# Editing an antibody Fv against the Rho RNA-binding domain

The target is the RNA-binding domain of transcription termination factor Rho from Borreliella burgdorferi. Its site combines an aromatic strand surface with charged loops.

Target sequence: DVLFTGVLDVLSDGYGFLRTASNSYLSGGNDVYVSPSQIRLFNLRTGDILYGQIRSPRDGERFFAMVKIKSINDQD

Starting Fv: VH: EVQLVQSGAEVKKPGSSVKVSCKASGGTISDYYISWVRQAPGQGLEWMGGIFAFFGTTNYAQKFQGRVTITADESTSTAYMELSSLRSEDTAVYYCARDSILYYDEQIWGQGTLVTVSS VL: NFMLTQPHSVSESPGKTVTISCTRSSGSIGDYHIYWYQQRPGSAPTTVIYRKNSRPSGVPDRFSGSIDSSSNSASLTISGLKTEDEADYYCQSVDNSTSITVFGGGTKLTVL

Predicted starting complex, target first:
Amino acid sequence: DVLFTGVLDVLSDGYGFLRTASNSYLSGGNDVYVSPSQIRLFNLRTGDILYGQIRSPRDGERFFAMVKIKSINDQD
Amino acid sequence: EVQLVQSGAEVKKPGSSVKVSCKASGGTISDYYISWVRQAPGQGLEWMGGIFAFFGTTNYAQKFQGRVTITADESTSTAYMELSSLRSEDTAVYYCARDSILYYDEQIWGQGTLVTVSS
Amino acid sequence: NFMLTQPHSVSESPGKTVTISCTRSSGSIGDYHIYWYQQRPGSAPTTVIYRKNSRPSGVPDRFSGSIDSSSNSASLTISGLKTEDEADYYCQSVDNSTSITVFGGGTKLTVL
């Protein structure tokens, strides 16, 4: 488990990606997927800053995935 | 199901450039990794590069580095491949193909665009 | 940089089984996603196998993919050959971390 901070960008299909605000030198494989259920559960929007635990890609996935959100915009 | 529709055939002179378009119909290009693959007459498939349309990040085959530029326009759901300094050996059918941005799934191919480079 | 090597051609009779190999020149083939495409003359390629051994909807189960670590190769196996299977077949290897990809040279399958 690895900790990660990024800025959420939500796609029209309801999932999103965390992108680093200060460092975008990582390839597309280093951005972090955020599920539709997490976005709905926490009422997340494009521009939110998320901090939490991530996991590596599994079984045909391209991206790391958000596992547990610890804070949103510096608030728990 | 999102379909890829490419621009029409082109005839070009050596030294010029060509820009081929690949429009995602029935959805948004932001959901895909778009690859560009070419096939010279009687030859095999050759990967040129690709783009994560949502991120704007590109990957290029070393052979084409410096001559190819791949872009995406999210507002029109269209990806572009521009190949410069054309030579006769660039005569080929140029394909775009999409794969899911999230998974390594089956690729769906555009119909192809014939580019003929002749003097 | 690596290469994927395929035989230039293979042939077999209707009803029989053919296997098309795809050998990776470096790096363990099991660490990469492997795709197989069918291409008939004048047509765009279509996917018959993705992620080593998965079939898209509509591809018959007589098409199968496999990996052989000892020869560092992937294989496309087509059983119960039909004349409609006559086509060119390409393998593709995709690097998960860089998205860089390479195609094999292609194999012409003739069904006699």

All structures here are computed, and the binding outcomes are predictions drawn from them, not measurements. Numbering is sequential along each chain. Binder residues carry VH or VL; the others are the target's.

Initially, VH Phe54, Phe55, Ile101 and Leu102 surround target Phe17, while VH residues 99 to 104 follow the target loop from Gly60 to Phe63.

## VH S30M, D31V, F55R, L102W

With these four edits, predicted binding is diminished. No reliable pose emerges, leaving only the old contacts to reason from. VH Phe55 lies against Phe17, Arg19 and Phe63, where arginine may bring charge repulsion, and VH Val31 cannot keep a side-chain hydrogen bond to Tyr15.

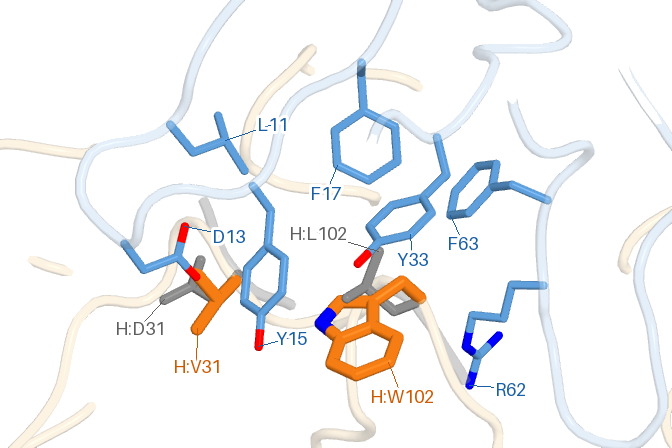
VH L102W and D31V near target Asp13, Tyr15 and Phe17, with old side chains gray, new ones orange and target residues blue. The close-ups each come from a single predicted structure, whose polar contacts are dashed; the description keeps to bonds found in a majority of the models.

## VH S100D, Y104F; VL N96Q

Taken together, these edits appear to disfavor binding in the model. VH Ser100 and Tyr104 originally make backbone hydrogen bonds with Arg62 and Gly60. The new residues could keep those in principle, but the pose is too uncertain to tell.

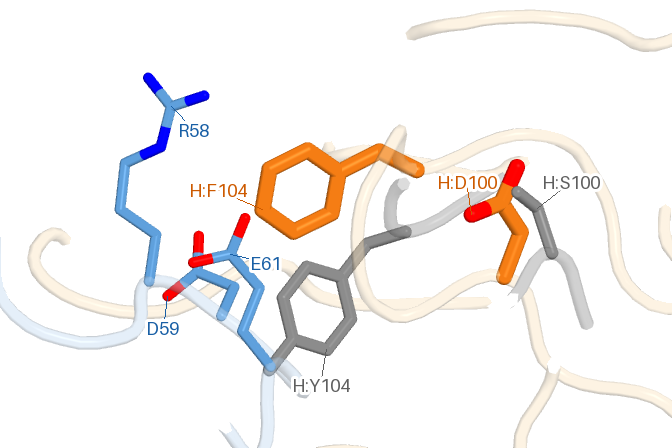
VH Y104F and S100D near Arg58, Asp59 and Glu61, with the old binder overlaid on the new pose.

## VH I101L, Y104F; VL H33I, I100D

Predicted binding after these edits is reduced. VH I101L reshapes a side chain resting on Tyr15, Phe17 and Phe63, while VL I100D adds charge at a position without steady target contact. With no dependable pose, the cause stays open.

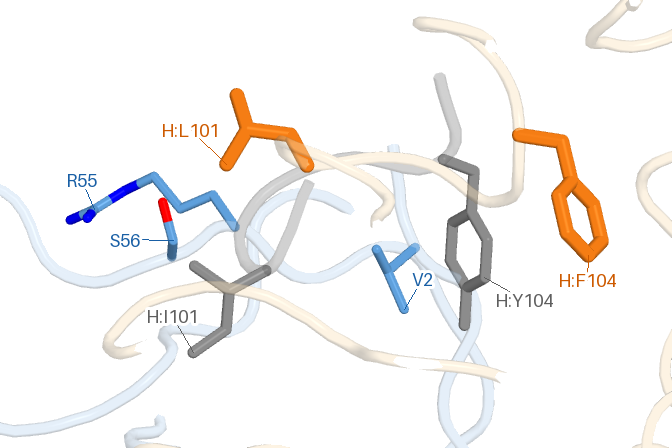
VH I101L and Y104F near Val2, Arg55 and Ser56, with the old binder overlaid on the new pose.

## VH F54H, L102W, Y103N, Y104E

For this mutant, modelled association is disfavored relative to the running best. Its placement is unresolved. Three contacting aromatics become more polar, and VH Glu104 may be repelled by Glu61, which the original tyrosine lies against.

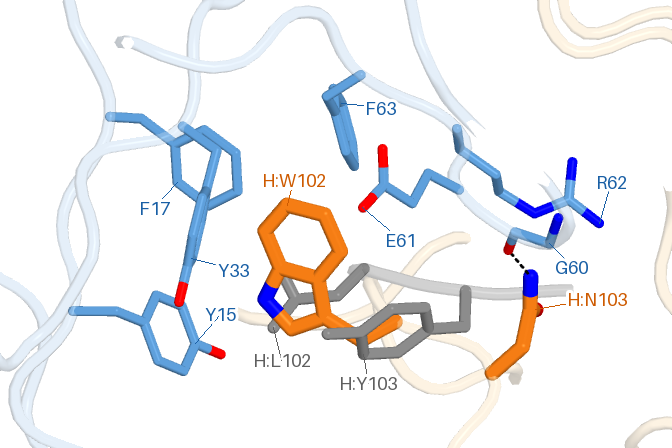
VH L102W and Y103N with target Tyr15, Phe17, Tyr33, Glu61 and Arg62.

## VH S100D, Y104F; VL S99N

With these edits, the binder is predicted to grip the target worse. Again there is no trustworthy pose. The same VH pair has now lost with two different VL edits, which casts suspicion on the pair without separating its members.

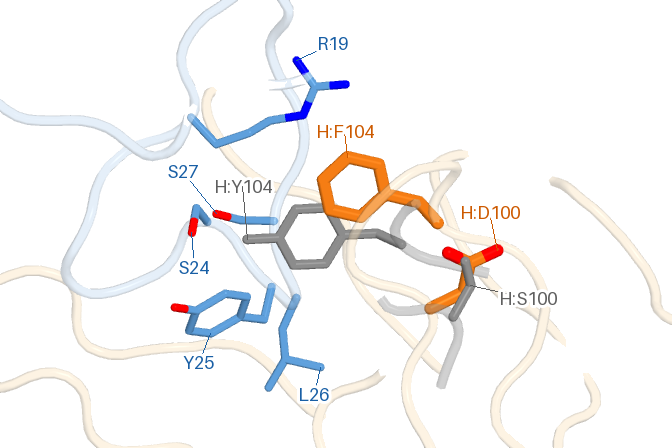
VH Y104F and S100D near Arg19, Tyr25 and Leu26, with the old binder overlaid on the new pose.

## VH F54Y, I101L; VL N96Q

This mutant shows diminished binding in the prediction. Both VH edits are conservative changes to residues touching Phe17, yet the model cannot place the binder reliably. The old contacts do not explain the loss.

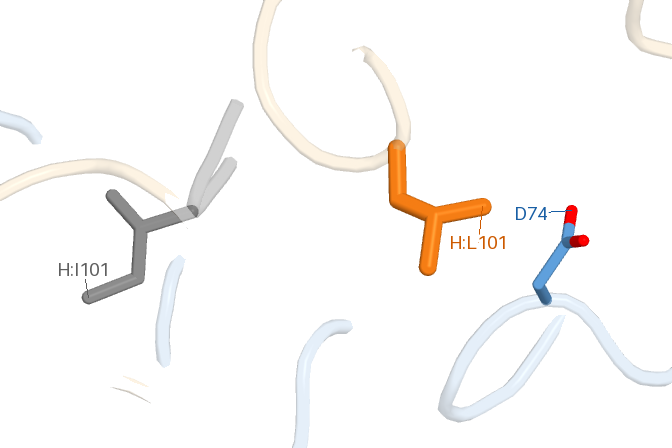
VH I101L near Asp74, with the old binder overlaid on the new pose.

## VH F54Y, I101L, Y104F; VL N96Q

As a set, these edits appear to favor binding in the model, and all four enter the running best. VH Tyr54 keeps the ring contacts with Leu11 and Phe17 and adds a hydrogen bond to Asp9. VH Leu101 leaves Tyr15, stays against Phe17 and Phe63, and gains a backbone hydrogen bond to Arg62. VL Gln96 makes no lasting contact.

Only VH Y104F separates this mutant from the previous one, so removing that hydroxyl helps in this background, although earlier combinations containing it lose. The contacts do not say why: either ring lies along Gly60, Glu61 and Arg62, with the same backbone bond to Gly60.

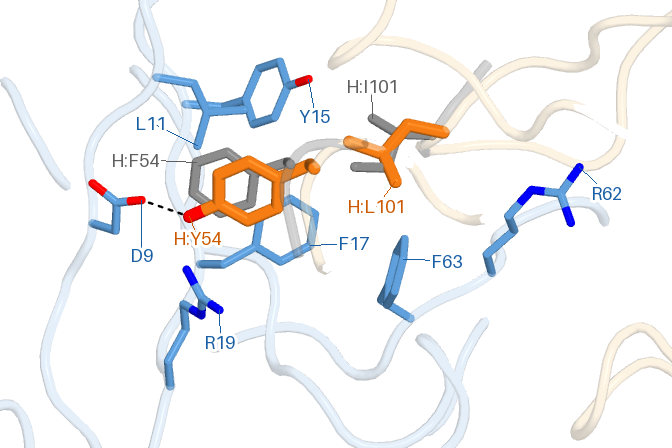
VH I101L and F54Y with Asp9, Leu11, Phe17, Arg62 and Phe63.

## VH Y54N; VL H33T, T98Y

Predicted binding after these edits is sharply reduced. No pose is convincing, but asparagine is probably too small to cover Leu11 and Phe17 as VH Tyr54 does. The more peripheral VL edits may also contribute.

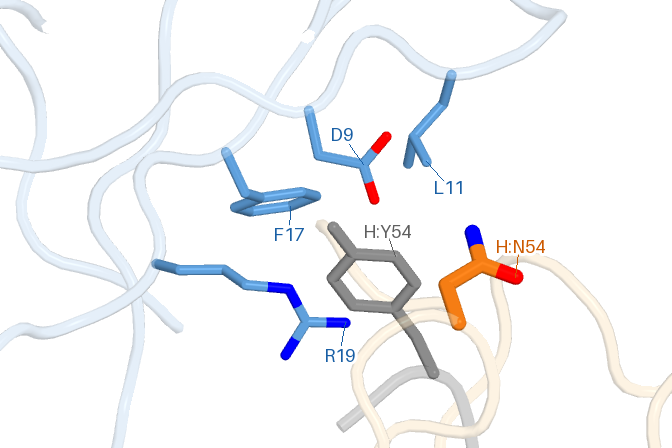
VH Y54N with Asp9, Leu11, Phe17 and Arg19.

## VH D99N, L102V, Q107M

For this mutant, computed association is strongly disfavored relative to the running best. Neutralizing VH Asp99 removes the charge behind its salt bridge to Arg62, and VH L102V shortens a side chain touching three aromatics. Without a settled pose, the blame cannot be divided.

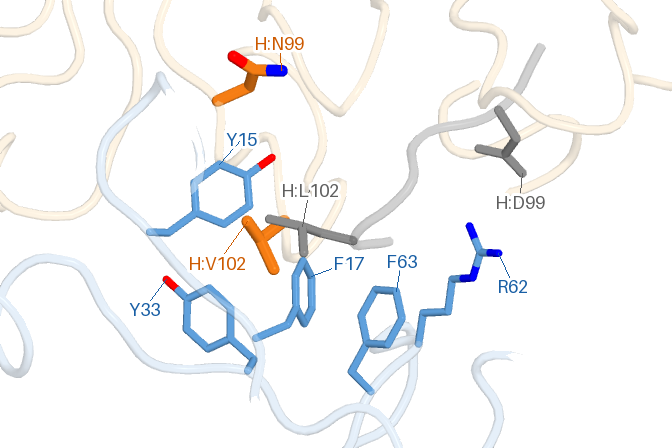
VH L102V and D99N with target Tyr15, Phe17, Tyr33 and Arg62.

## VH S100N, F104N; VL S99E

With these edits, the binder is expected to grip far worse. The new geometry is uncertain. Losing the VH Phe104 ring plausibly strips packing from Gly60, Glu61 and Arg62, and an acid at VL 99, previously near Arg62, does not rescue the set.

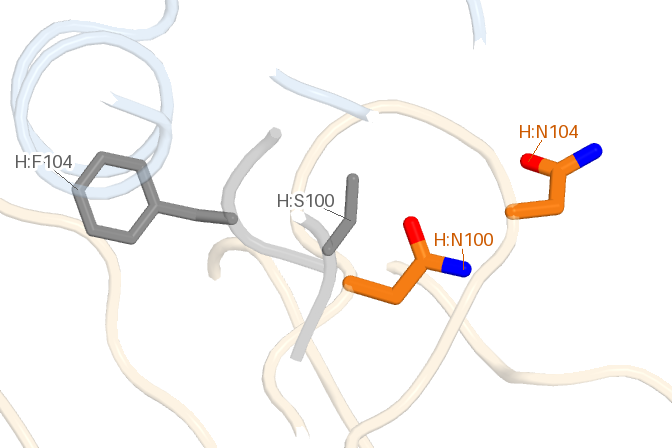
VH F104N and S100N, with the old binder overlaid on the new pose and no target residue within drawing range.

## VH T57V, N59D, L101Q, F104E

This mutant's predicted binding is greatly diminished. It has no reliable pose, but two hydrophobic contacts turn polar. VH Gln101 probably suits Phe17 and Phe63 poorly, and VH Glu104 would bring a like charge toward Glu61.

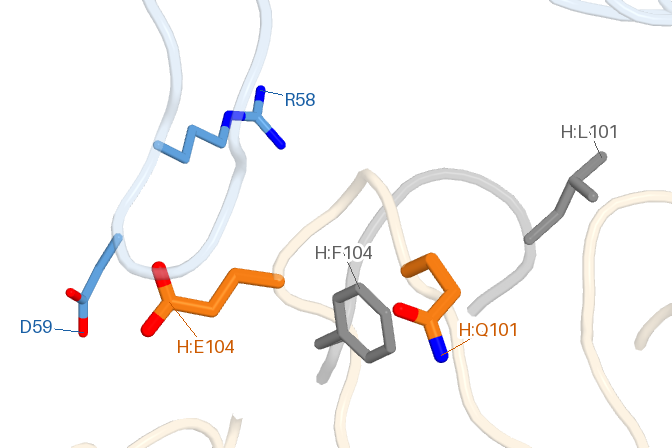
VH F104E and L101Q near target Arg58 and Asp59, with the old binder overlaid on the new pose.

## VH D31K, T58N, L101I, Y103Q

Together, these edits appear binding-neutral in the model and are not kept. VH Lys31 replaces a like-charge pairing with a salt bridge to Asp13. However, VH Ile101 loses packing against Phe17, and both VH Gln103 and VH Phe104 lose it against Glu61. Gains and losses may cancel.

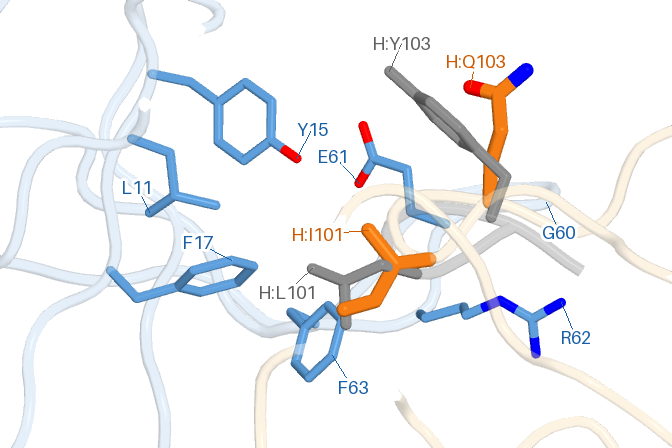
VH L101I and Y103Q with Phe17, Glu61, Arg62 and Phe63.

## VH D31T, Y103F; VL S99N, T101S

Predicted binding after these edits is improved, and all four carry forward. VH Thr31 only grazes Asp13 and Tyr15, but it removes a negative charge beside Asp13. VL Asn99 hydrogen-bonds to Arg62, which serine hardly reaches. Either could explain the gain. VH Phe103 keeps the tyrosine's contacts, and VL Ser101 has no steady partner on the target.

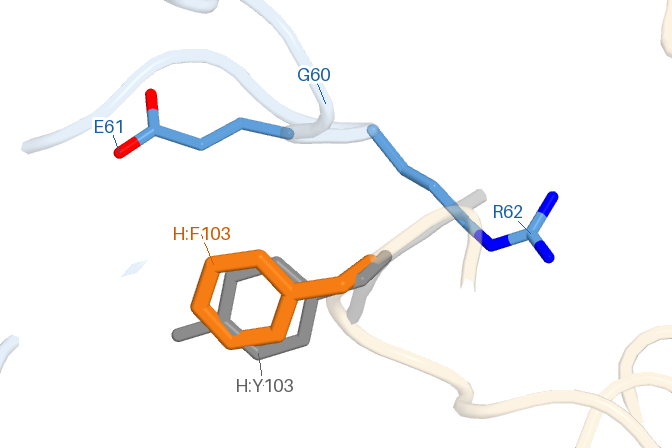
VH Y103F with Gly60, Glu61 and Arg62.

## VH F52Y, L102V, F103Y

For this mutant, modelled association is favored over the running best, which it replaces. VH Tyr52 still rests on Arg62 and Phe63 and adds a hydrogen bond to Arg62, a plausible source of the gain. VH Val102 and the restored VH Tyr103 keep their predecessors' contacts, suggesting that valine is not the main problem in the earlier VH D99N combination. Elsewhere, VH Thr31 settles against Asp13, while VH Leu101 loses its backbone bond to Arg62.

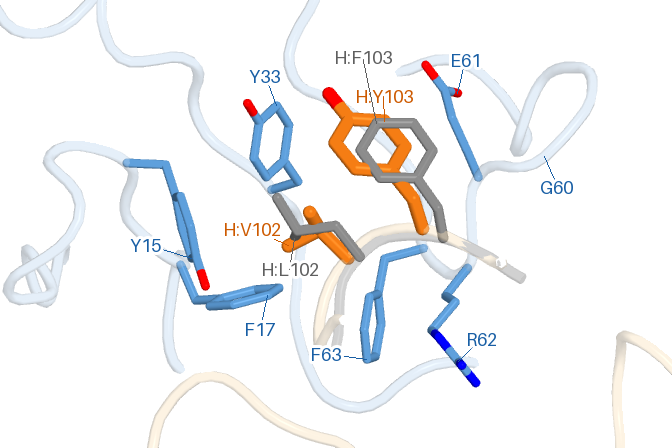
VH L102V and F103Y with target Tyr15, Phe17, Tyr33, Glu61 and Arg62.

## VH Y54K, F55W; VL R51Y

With these edits, the predicted grip is far worse. VH Lys54 forms a salt bridge to Asp9 but gives up Leu11, Phe17 and a hydrogen bond to Arg19. VH Trp55 hydrogen-bonds to target Asp31 but also leaves Arg19. VL Tyr51 gains contacts with Asp59 and Gly60, while VH Tyr52 loses its bond to Arg62. The new polar contacts apparently cannot repay these losses.

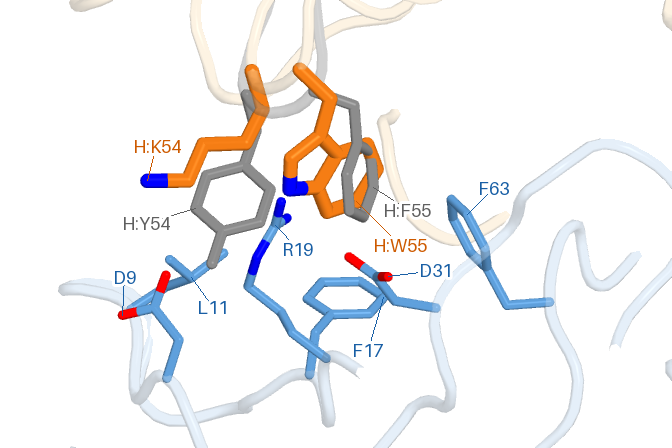
VH F55W and Y54K with target Asp9, Leu11, Phe17, Arg19 and Asp31.

## VH T31L, Y52E, F55A

This mutant's computed binding is greatly diminished. Its pose is undetermined, but two rings that touch Phe63 are gone. Although VH Glu52 could in principle pair with Arg62, neither it nor VH Ala55 is likely to replace that packing surface.

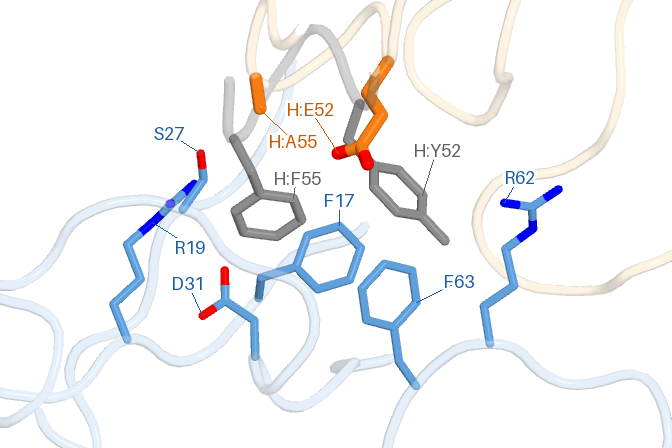
VH F55A and Y52E with Phe17, Arg19, Arg62 and Phe63.

## VH T28S, Y103F; VL P56A

Taken together, these edits appear neutral for predicted binding, so the running best stands. VH Phe103 retains the Glu61 packing and the backbone bond to Arg62, suggesting that the hydroxyl is dispensable. The other two edited residues make no steady contact. VL Gln96 gains a bond to the Glu61 backbone, while some packing on Asp13 and Gly60 is lost.

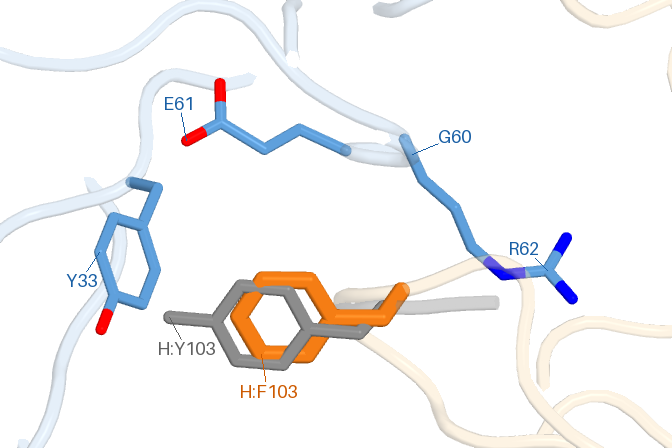
VH Y103F with target Tyr33, Gly60, Glu61 and Arg62.

## What this target wants from a binder

The best design overall carries VH D31T, F52Y, F54Y, I101L, L102V and Y104F, plus VL N96Q, S99N and T101S. It is predicted to bind far better than the start, with moderate confidence in the modelled interface.

Final Fv: VH: EVQLVQSGAEVKKPGSSVKVSCKASGGTISTYYISWVRQAPGQGLEWMGGIYAYFGTTNYAQKFQGRVTITADESTSTAYMELSSLRSEDTAVYYCARDSLVYFDEQIWGQGTLVTVSS VL: NFMLTQPHSVSESPGKTVTISCTRSSGSIGDYHIYWYQQRPGSAPTTVIYRKNSRPSGVPDRFSGSIDSSSNSASLTISGLKTEDEADYYCQSVDQSTNISVFGGGTKLTVL

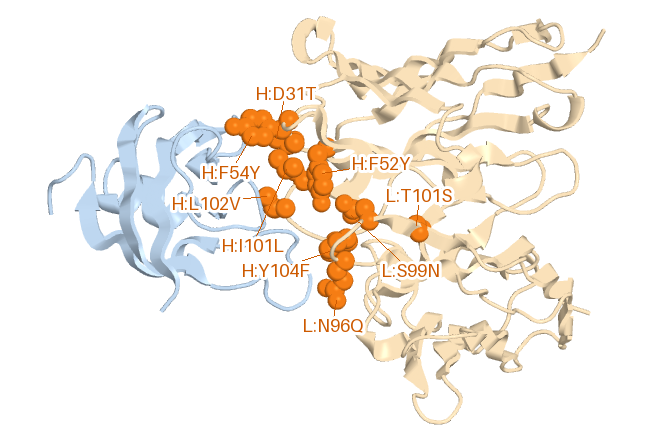
The final complex, with the target pale blue, the binder pale orange and side chains that differ from the start as orange spheres.

The predictions favor hydrophobic cover over target Leu11, Tyr15, Phe17, Tyr33 and Phe63: tyrosine at VH 54, which also bonds to Asp9 and Arg19, phenylalanine at VH 55, and aliphatic residues at VH 101 and 102. They also favor surrounding Arg62 with a salt bridge from VH Asp99, hydrogen bonds from VH Tyr52 and VL Asn99, and backbone bonds along the third VH loop. Either tyrosine or phenylalanine serves at VH 103, phenylalanine is preferred at VH 104 in this background, and neutral threonine suits VH 31 beside Asp13.

They argue against swapping the rings at VH 52, 54, 55 or 104 for small or charged residues, neutralizing VH Asp99, or placing tryptophan at VH 102 or aspartate or asparagine at VH 100. These warnings are inferences from combined edits, so they are firmer for the combinations than for any single position.